Scientist: The target is bacterial adenosylcobinamide kinase, with this sequence: MKKIVLVTGGARSGKSSFALDSASKSTGRKYFIATAEGYDEEMKQRIENHKKERSHHWITIEEPVDIGKALAEIDRPDTVAVLDCLTLWVSNLMREDTETSSLERSFKEFLQVLRQLKSLNIYIVTNEVGMGIVPENPLARIYRDMLGRLNQAVAELSDEVYLMISGIALKVK

The starting nanobody is: QVQLVESGGGLVQPGRSLRLSCAASGYTFDIYLMAWYRQAPGKQRELVASILVGGATYYADSVKGRFTISRDNGKNTVYLQMNSLKPEDTAVYYCNVEPPSYWGQGTQVTVSS

The predicted pose of the binder on its target:
């Protein structure tokens, strides 16, 4: 049975570490799906720190855009993944097209993949949005609105939701 | 503990160019938006250009075609290439990063004969 866990919070809240630590407790095959290029050195260091556990075998996938396809390809028994992160994914999509209808189509496709997962356990990392001053910046407004909508939709599909506050996990679902 | 260090301002003649840069330190991976604002004497601060970590950009109409924003995500640095400068571009230019919002101290750009 699949399991979807959403991990959210603000900057430097411990989201990625919590997701990696939680996924490392599984004994099966482990994937790290990175949505950022040039992320490799710190991601590599985090993964290296977790290799101390004897049964760990992490595979890194760099996929800035087609994250749904990446998940579908690894949906197998005894498999866990960390998707890091929706925050960068939305910004990657906006480089191609800032129209909300285009973003909505990409979101619908991703959400459908999540619904159709059969076996994969996945930790999805994202940022909380809407916790601050209303931006004067048009890019910031579109980005916050769209990421907030995506986070809500993913949270609805998730079995568990964690809010990270200063490295402390608060389970909110 | 975020620090923003701006450079590149100065006095130039109309039609010339300047390149501003702003390096953010003390950050981890969560800087998603970088921007340049400006404030001329007696006027309200206005957005000049912004760029997301993924490369999407926005420009105020007054600078489109003349200014180019870019960023180096590995160095958490944002740049503003300002070409064909006009006297009305004279302002203090501020670097901004989000989230959360942090501001630089500003660098003066003066375009005058």
């Amino acid at each position: 049975m699949k399991k979807i866990v959403l991990v959210t919070g603000g900057a430097r809240s411990g989201k990625s570490s919590f997701a990696l630590d939680s996924a490392s407790k599984s004994t099966g095959r482990k994937y790290f799906i990175a949505t950022a290029e040039g992320y490799d050195e710190e991601m590599k260091q985090r993964i290296e720190n977790h290799k101390k556990e004897r049964s760990h075998h992490w595979i890194t996938i760099e996929e800035p855009v087609d994250i749904g396809k990446a998940l579908a390809e690894i949906d197998r028994p005894d498999t866990v993944a960390v998707l890091d992160c929706l925050t960068l994914w939305v910004s990657n999509l906006m480089r191609e097209d800032t129209e909300t209808s285009s973003l909505e189509r990409s979101f619908k496709e991703f959400l459908q993949v999540l619904r159709q997962l059969k076996s994969l356990n996945i930790y999805i990392v994202t940022n909380e949005v809407g916790m601050g001053i209303v931006p004067e910046n048009p890019l910031a407004r579109i980005y916050r609105d769209m990421l907030g909508r995506l986070n809500q939709a993913v949270a609805e599909l998730s079995d568990e939701v964690y809010l990270m506050i200063s490295g402390i996990a608060l389970k909110v679902k | 503990q975020v620090q923003l260090v701006e450079s590149g301002g100065g006095l130039v003649q109309p039609g010339r160019s300047l390149r501003l840069s702003c390096a953010a330190s003390g950050y981890t991976f969560d800087i998603y938006l970088m921007a340049w604002y400006r404030q001329a004497p007696g006027k309200q601060r206005e957005l000049v250009a912004s760029i997301l970590v993924g490369g999407a950009t926005y420009y105020a109409d007054s600078v489109k075609g003349r200014f180019t924003i870019s960023r180096d995500n590995g160095k958490n640095t944002v740049y503003l290439q300002m070409n064909s400068l006009k006297p009305e571009d004279t302002a203090v230019y501020y670097c901004n990063v989000e989230p959360p919002s942090y501001w630089g101290q500003g660098t003066q750009v003066t375009v005058s004969s």

Colleague: All structures and binding effects here are computed predictions, not measurements.

Scientist: Numbering each chain sequentially, what comes of the nanobody edits Phe29 to Ser in CDR1, with Val53 to Ile and Gly54 to Ser in CDR2?

Colleague: Predicted binding is improved over the start. Gly54 offered a backbone hydrogen bond to target Arg95. Ser54 keeps it, packs against target Ser91 and hydrogen-bonds to that residue's side chain and backbone. Ile53 rests on target Leu88 as valine did, and Ser29 grazes target Arg12, where phenylalanine had no stable contact. The new hydrogen bonds are a plausible cause, though no edit is isolated. This candidate becomes the reference.

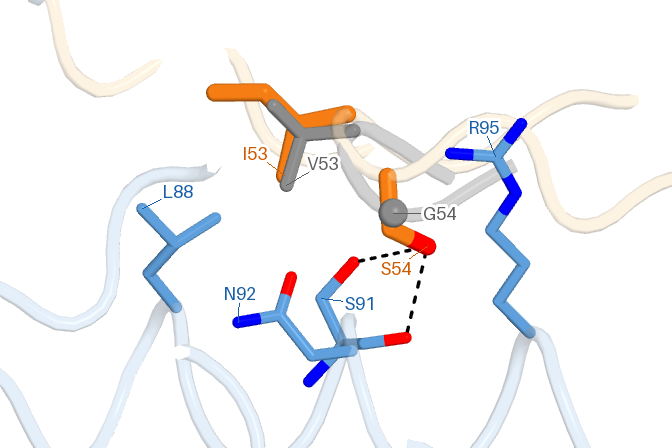
Gly54 to Ser and Val53 to Ile near target Leu88, Ser91 and Arg95, with old side chains gray, new ones orange and target residues blue. Each close-up shows one of several predicted models, with close polar atoms joined by dashes; the text goes by what most predictions agree on, which may be fewer bonds.

Scientist: What about Thr28 to Glu in CDR1 and Glu98 to Thr in CDR3?

Colleague: The pair is expected to enhance affinity. Glu28 packs against target Arg12, as threonine did, and adds a backbone hydrogen bond; its negative charge may also suit the arginine. Thr98 gives up a salt bridge to target Arg144 and only brushes target Met131 and Gly132, so the contacts don't show that this edit helps. Both carry forward into the reference.

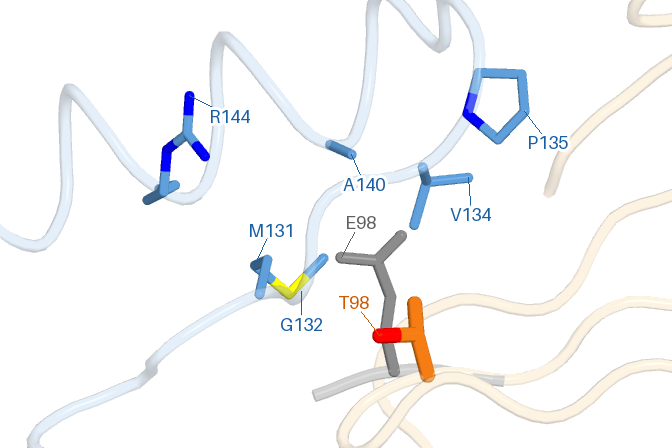
Glu98 to Thr near target Met131, Gly132 and Arg144.

Scientist: And Ser50 to Gln with Leu52 to Thr, both in CDR2?

Colleague: Predicted affinity is far lower, and no reliable binding pose emerges. In the reference, Ser50 hydrogen-bonds to target Asn137, while Leu52 lies against target Met94, Leu139 and Tyr143. Glutamine may be too long for the first role, and threonine too short and polar for the second. The reference stands.

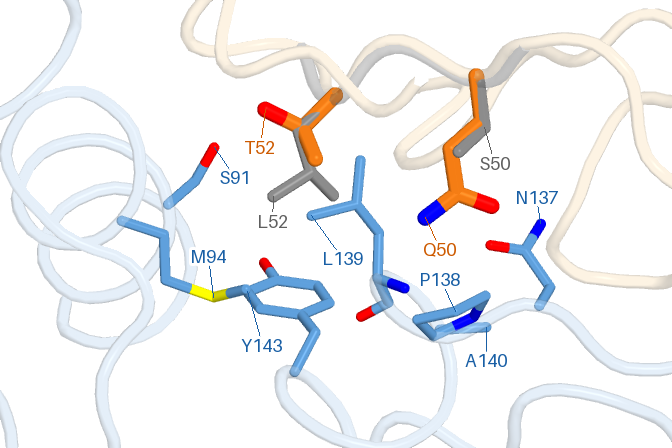
Leu52 to Thr and Ser50 to Gln, overlaid on the reference pose near target Met94, Asn137, Leu139 and Tyr143.

Scientist: Suppose we take Ala35 to Leu in CDR1, with Ser50 to Arg?

Colleague: That is predicted to weaken binding greatly, leaving the nanobody's placement uncertain. Both original residues are small and face target Asn137, with Ala35 just touching it. Enlarging them together could crowd that target loop, so neither edit is kept.

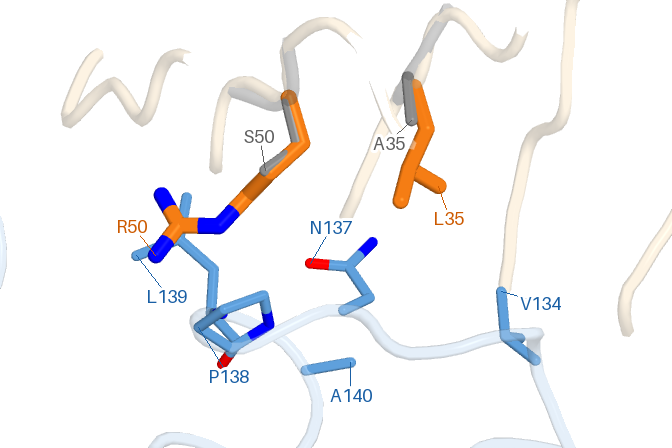
Ser50 to Arg and Ala35 to Leu, overlaid on the reference pose near target Val134 and Asn137.

Scientist: How does Leu33 to Glu in CDR1, with Leu52 to Phe, compare?

Colleague: Predicted binding is sharply reduced, with no dependable model of the complex. Leu33 normally covers target Leu139 and Ala140, a nonpolar surface where burying a charge would probably be costly. Phenylalanine keeps position 52 hydrophobic but changes its shape, and I can't separate the two effects.

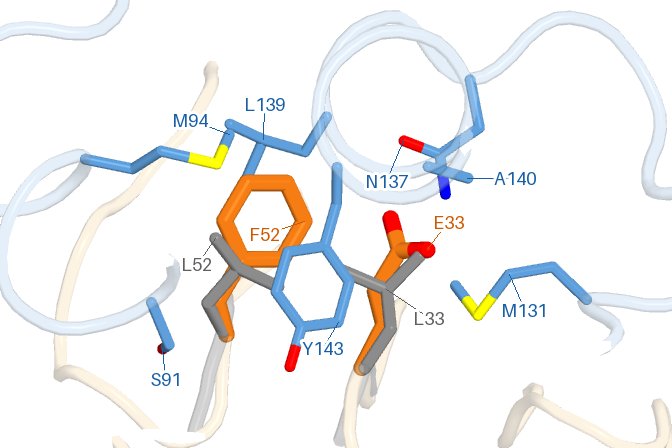
Leu52 to Phe and Leu33 to Glu, overlaid on the reference pose near target Leu139, Ala140 and Tyr143.

Scientist: What if Ser29 and Ser50 both go to Asn?

Colleague: Predicted affinity is much lower, and the pose is unresolved. Ser29 only skims target Ala11 and Arg12, so I suspect position 50 more. Asparagine can form hydrogen bonds, but its larger amide may not fit where serine's hydroxyl meets target Asn137.

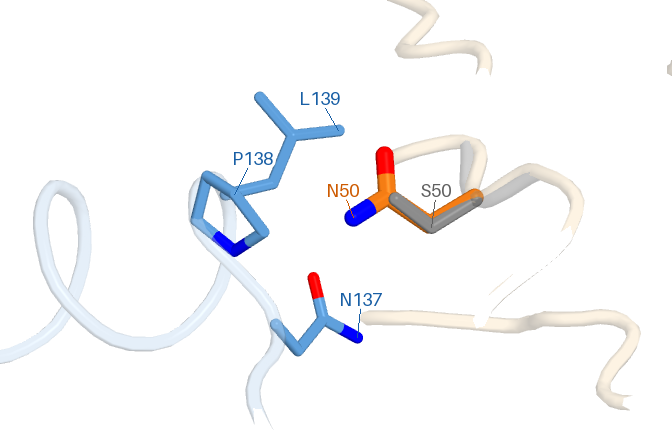
Ser50 to Asn, overlaid on the reference pose near target Asn137, Pro138 and Leu139.

Scientist: Take three CDR2 edits together: Ser50 to Glu, Leu52 to Trp and Thr57 to Glu.

Colleague: They are expected to reduce affinity severely, and no convincing pose remains. Thr57 has only a glancing contact with target Leu139. The glutamates would bring negative charge near that hydrophobic residue, while tryptophan may overfill leucine's place between target Met94, Leu139 and Tyr143.

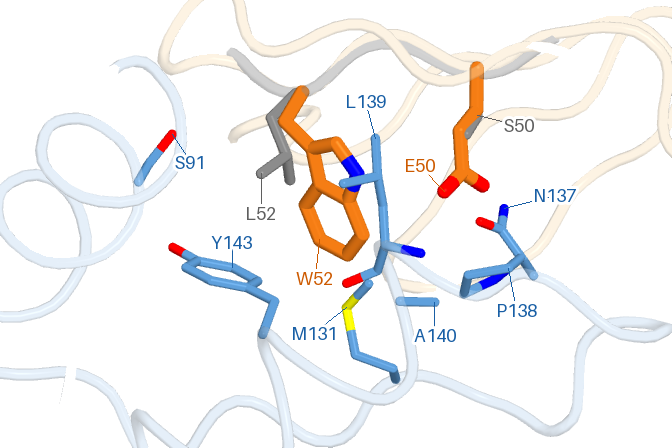
Leu52 to Trp and Ser50 to Glu, overlaid on the reference pose near target Asn137, Leu139 and Tyr143.

Scientist: What happens with Glu28 to Tyr, Ser50 to Gln and Leu52 to Val?

Colleague: Predicted binding drops steeply, without a trustworthy pose. The edits touch three contact points at once: target Arg12, Asn137 and the patch around Met94. Tyrosine removes the charge beside the arginine, glutamine again lengthens position 50, and valine, although hydrophobic, may lack leucine's reach.

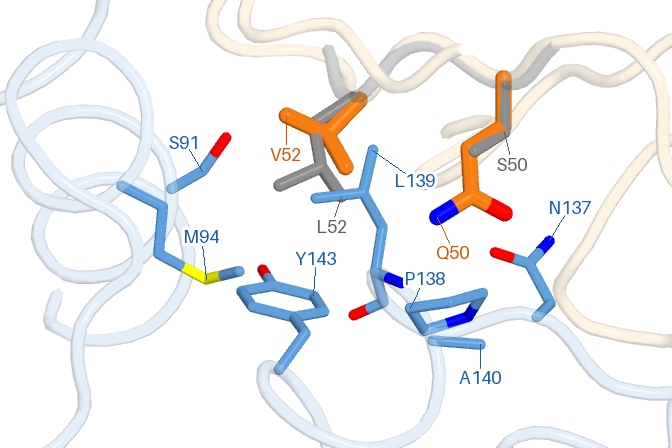
Leu52 to Val and Ser50 to Gln, overlaid on the reference pose near target Met94, Asn137 and Tyr143.

Scientist: And Ser54 to Gly with Ala56 to Asn in CDR2?

Colleague: This candidate is predicted to weaken binding substantially. Gly54 makes backbone hydrogen bonds to target Ser91 and Arg95, but loses serine's other bonds and packing with Ser91. Asn56 retains alanine's packing on target Met94 and Arg95 and adds a hydrogen bond to the Met94 backbone. Meanwhile, the nanobody's Tyr32 trades target Leu88 for Asn127. Losing the hydroxyl may matter, and the added bond does not rescue the candidate.

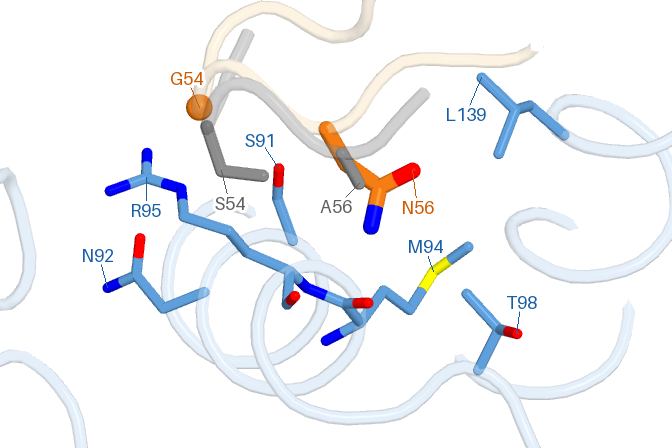
Ser54 to Gly and Ala56 to Asn near target Ser91, Met94 and Arg95.

Scientist: What do Ser50 to Asn, Leu52 to His and Ser54 to Tyr give?

Colleague: A far lower predicted affinity, with no clear docking arrangement. Histidine would put a polar ring on the hydrophobic patch that Leu52 covers. Both serines also grow, which could spoil their close hydrogen bonds to target Asn137 and Ser91.

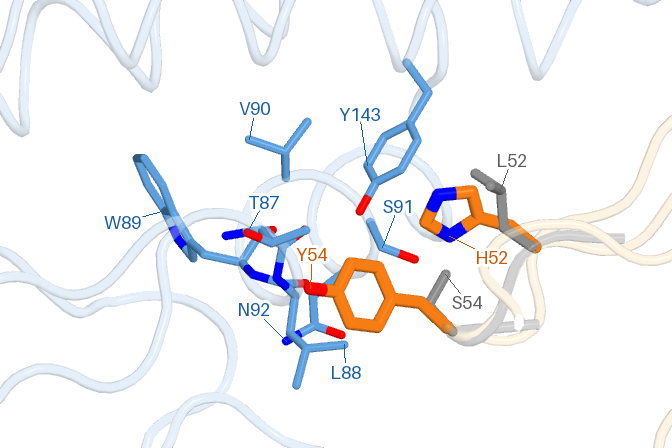
Ser54 to Tyr and Leu52 to His, overlaid on the reference pose near target Leu88, Ser91 and Tyr143.

Scientist: How about Ser29 to Tyr and Ser54 to His, plus Asn96 to Tyr in CDR3?

Colleague: These are expected to reduce affinity markedly, and the pose cannot be pinned down. In the reference, Ser29 and Asn96 make only faint contacts, the latter with target Val134, whereas Ser54 sits snugly against the target helix at Ser91. Any of the three new rings might be too bulky.

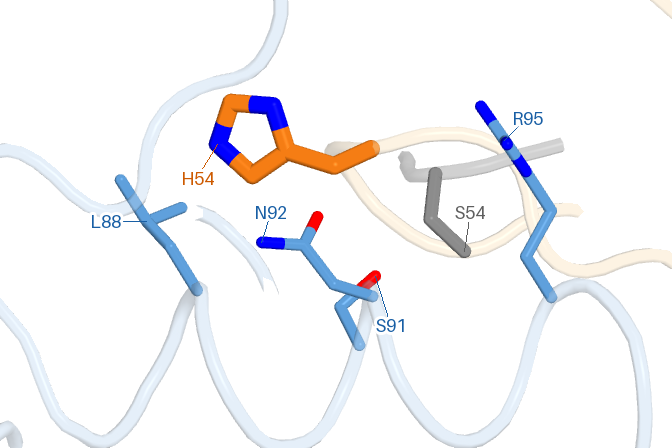
Ser54 to His near target Leu88, Ser91, Asn92 and Arg95.

Scientist: What is the result of Ile51 to Asn and Ala56 to Leu, in CDR2?

Colleague: Predicted binding is greatly reduced. Asn51 loses isoleucine's light touch on target Leu139. Leu56 still meets target Met94 but exchanges Arg95 for Leu139, and the nanobody shifts position. The larger side chain may displace the loop, or losing isoleucine may loosen its internal support.

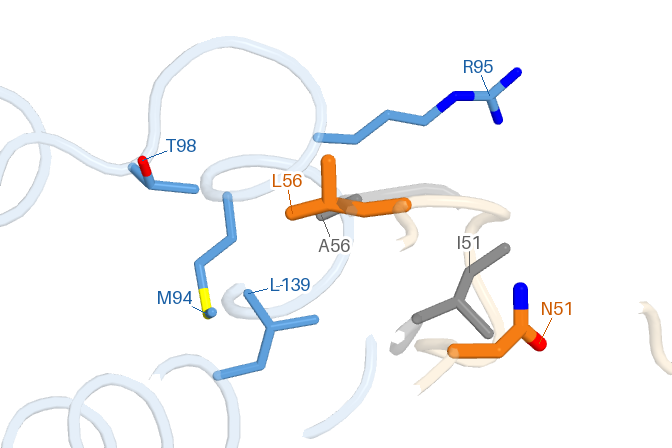
Ala56 to Leu and Ile51 to Asn near target Met94, Arg95 and Leu139.

Scientist: Consider Leu52 to Gln, Ile53 to Met and Ser54 to Arg.

Colleague: That combination is predicted to weaken binding drastically and yields no credible pose. Gln52 would bring an amide to a hydrophobic patch, and Met53 replaces the branched side chain resting on target Leu88. Arg54 would put bulk and positive charge near target Arg95, where serine fits compactly.

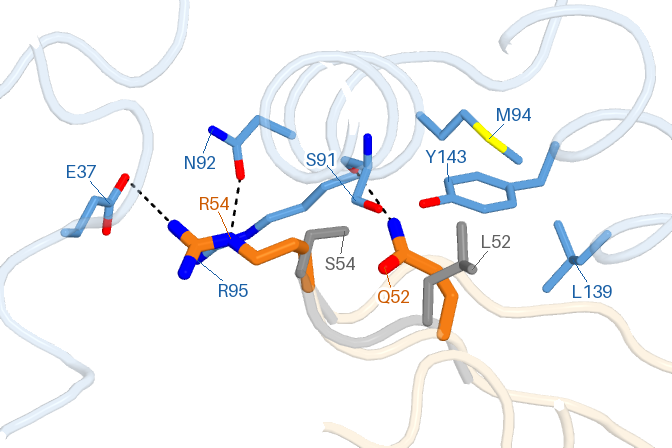
Ser54 to Arg and Leu52 to Gln near target Ser91, Met94, Arg95 and Tyr143.

Scientist: And Leu52 to Tyr with Ser54 to Gly?

Colleague: Predicted affinity falls a long way, and the binding mode is uncertain. Tyrosine's flat ring may fit poorly against target Met94, Leu139 and Tyr143, while glycine has no hydroxyl to offer target Ser91. Earlier designs with Gly54 did hold a pose, which casts suspicion on the tyrosine.

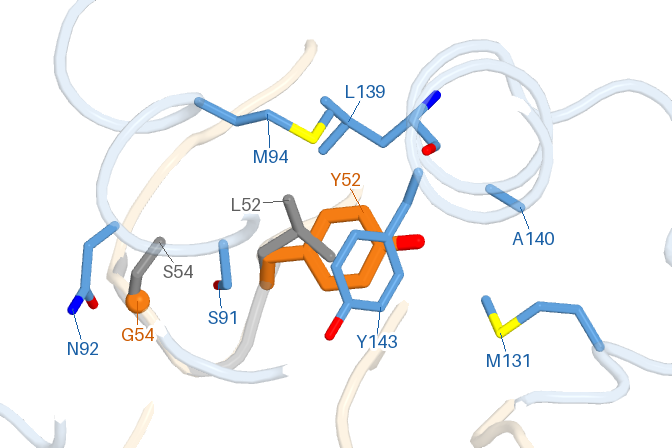
Leu52 to Tyr and Ser54 to Gly, overlaid on the reference pose near target Ser91, Met94, Leu139 and Tyr143.

Scientist: What if Ala35 and Leu52 both go to Val?

Colleague: Predicted binding is much weaker, again without a settled pose. Val35 adds bulk near target Asn137, and Val52 shortens the side chain reaching target Met94, Leu139 and Tyr143. Both edits preserve hydrophobic character, which suggests that shape matters too. The reference is unchanged.

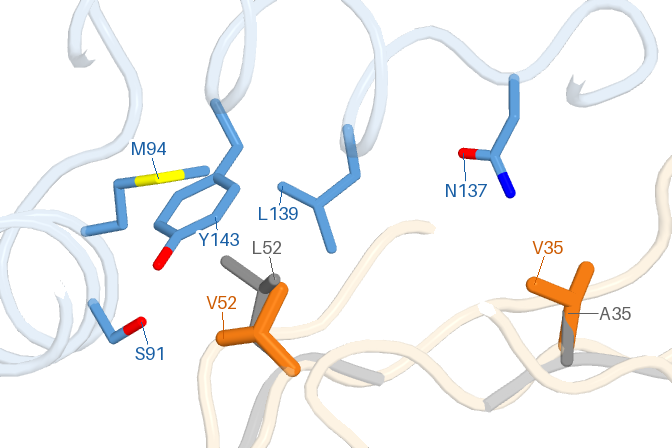
Leu52 to Val and Ala35 to Val near target Met94, Asn137, Leu139 and Tyr143.

Scientist: How does Leu33 to Ile in CDR1, with Pro99 to Gly in CDR3, fare?

Colleague: Predicted affinity is higher. Ile33 keeps the contact with target Ala140 and swaps Leu139 for Tyr143, staying nonpolar with different branching. Gly99 loses proline's packing on target Met131 and has no lasting contact. A better fit at 33 or a more flexible CDR3 could be responsible, but the contacts don't decide it. Both edits join the reference.

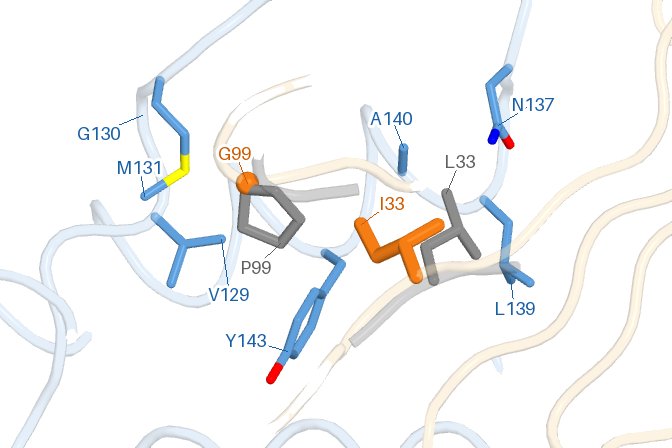
Leu33 to Ile and Pro99 to Gly near target Met131, Leu139, Ala140 and Tyr143.

Scientist: Which design comes out best overall?

Colleague: That one, with a confidently modelled interface and far higher predicted affinity than the start. It carries Thr28 to Glu, Phe29 to Ser, Leu33 to Ile, Val53 to Ile, Gly54 to Ser, Glu98 to Thr and Pro99 to Gly. Its sequence is: QVQLVESGGGLVQPGRSLRLSCAASGYESDIYIMAWYRQAPGKQRELVASILISGATYYADSVKGRFTISRDNGKNTVYLQMNSLKPEDTAVYYCNVTGPSYWGQGTQVTVSS

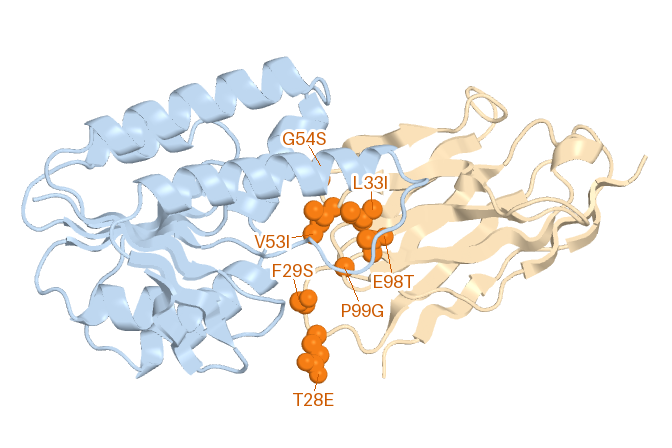
The final complex, with the target pale blue, the nanobody pale orange and side chains that differ from the start as orange spheres.

Scientist: So what does this target want from a binder?

Colleague: The predictions favor a hydrophobic core on the target's helices. The nanobody's Leu52 meets target Ser91, Met94, Leu139 and Tyr143, supported by Ile33 on Ala140 and Tyr143, and Ile53 on Leu88. Aromatic binder residues extend the surface: Tyr32 on target Thr87, Leu88 and Tyr143, Tyr58 on Pro138 and Leu139, and framework Tyr37 on Val134.

Around that core they favor small side chains, with Ser50 hydrogen-bonding to target Asn137, Ser54 to Ser91 and, through its backbone, Arg95, and Ala56 lying against Met94 and Arg95. In CDR1, an acidic residue suits position 28, where glutamate forms a salt bridge with target Arg12 in the final model.

They argue against replacing Leu52 or Ser54, enlarging positions 35, 50 or 56, and placing a charge at 33. Since every edit came with others, these preferences are inferred from combinations.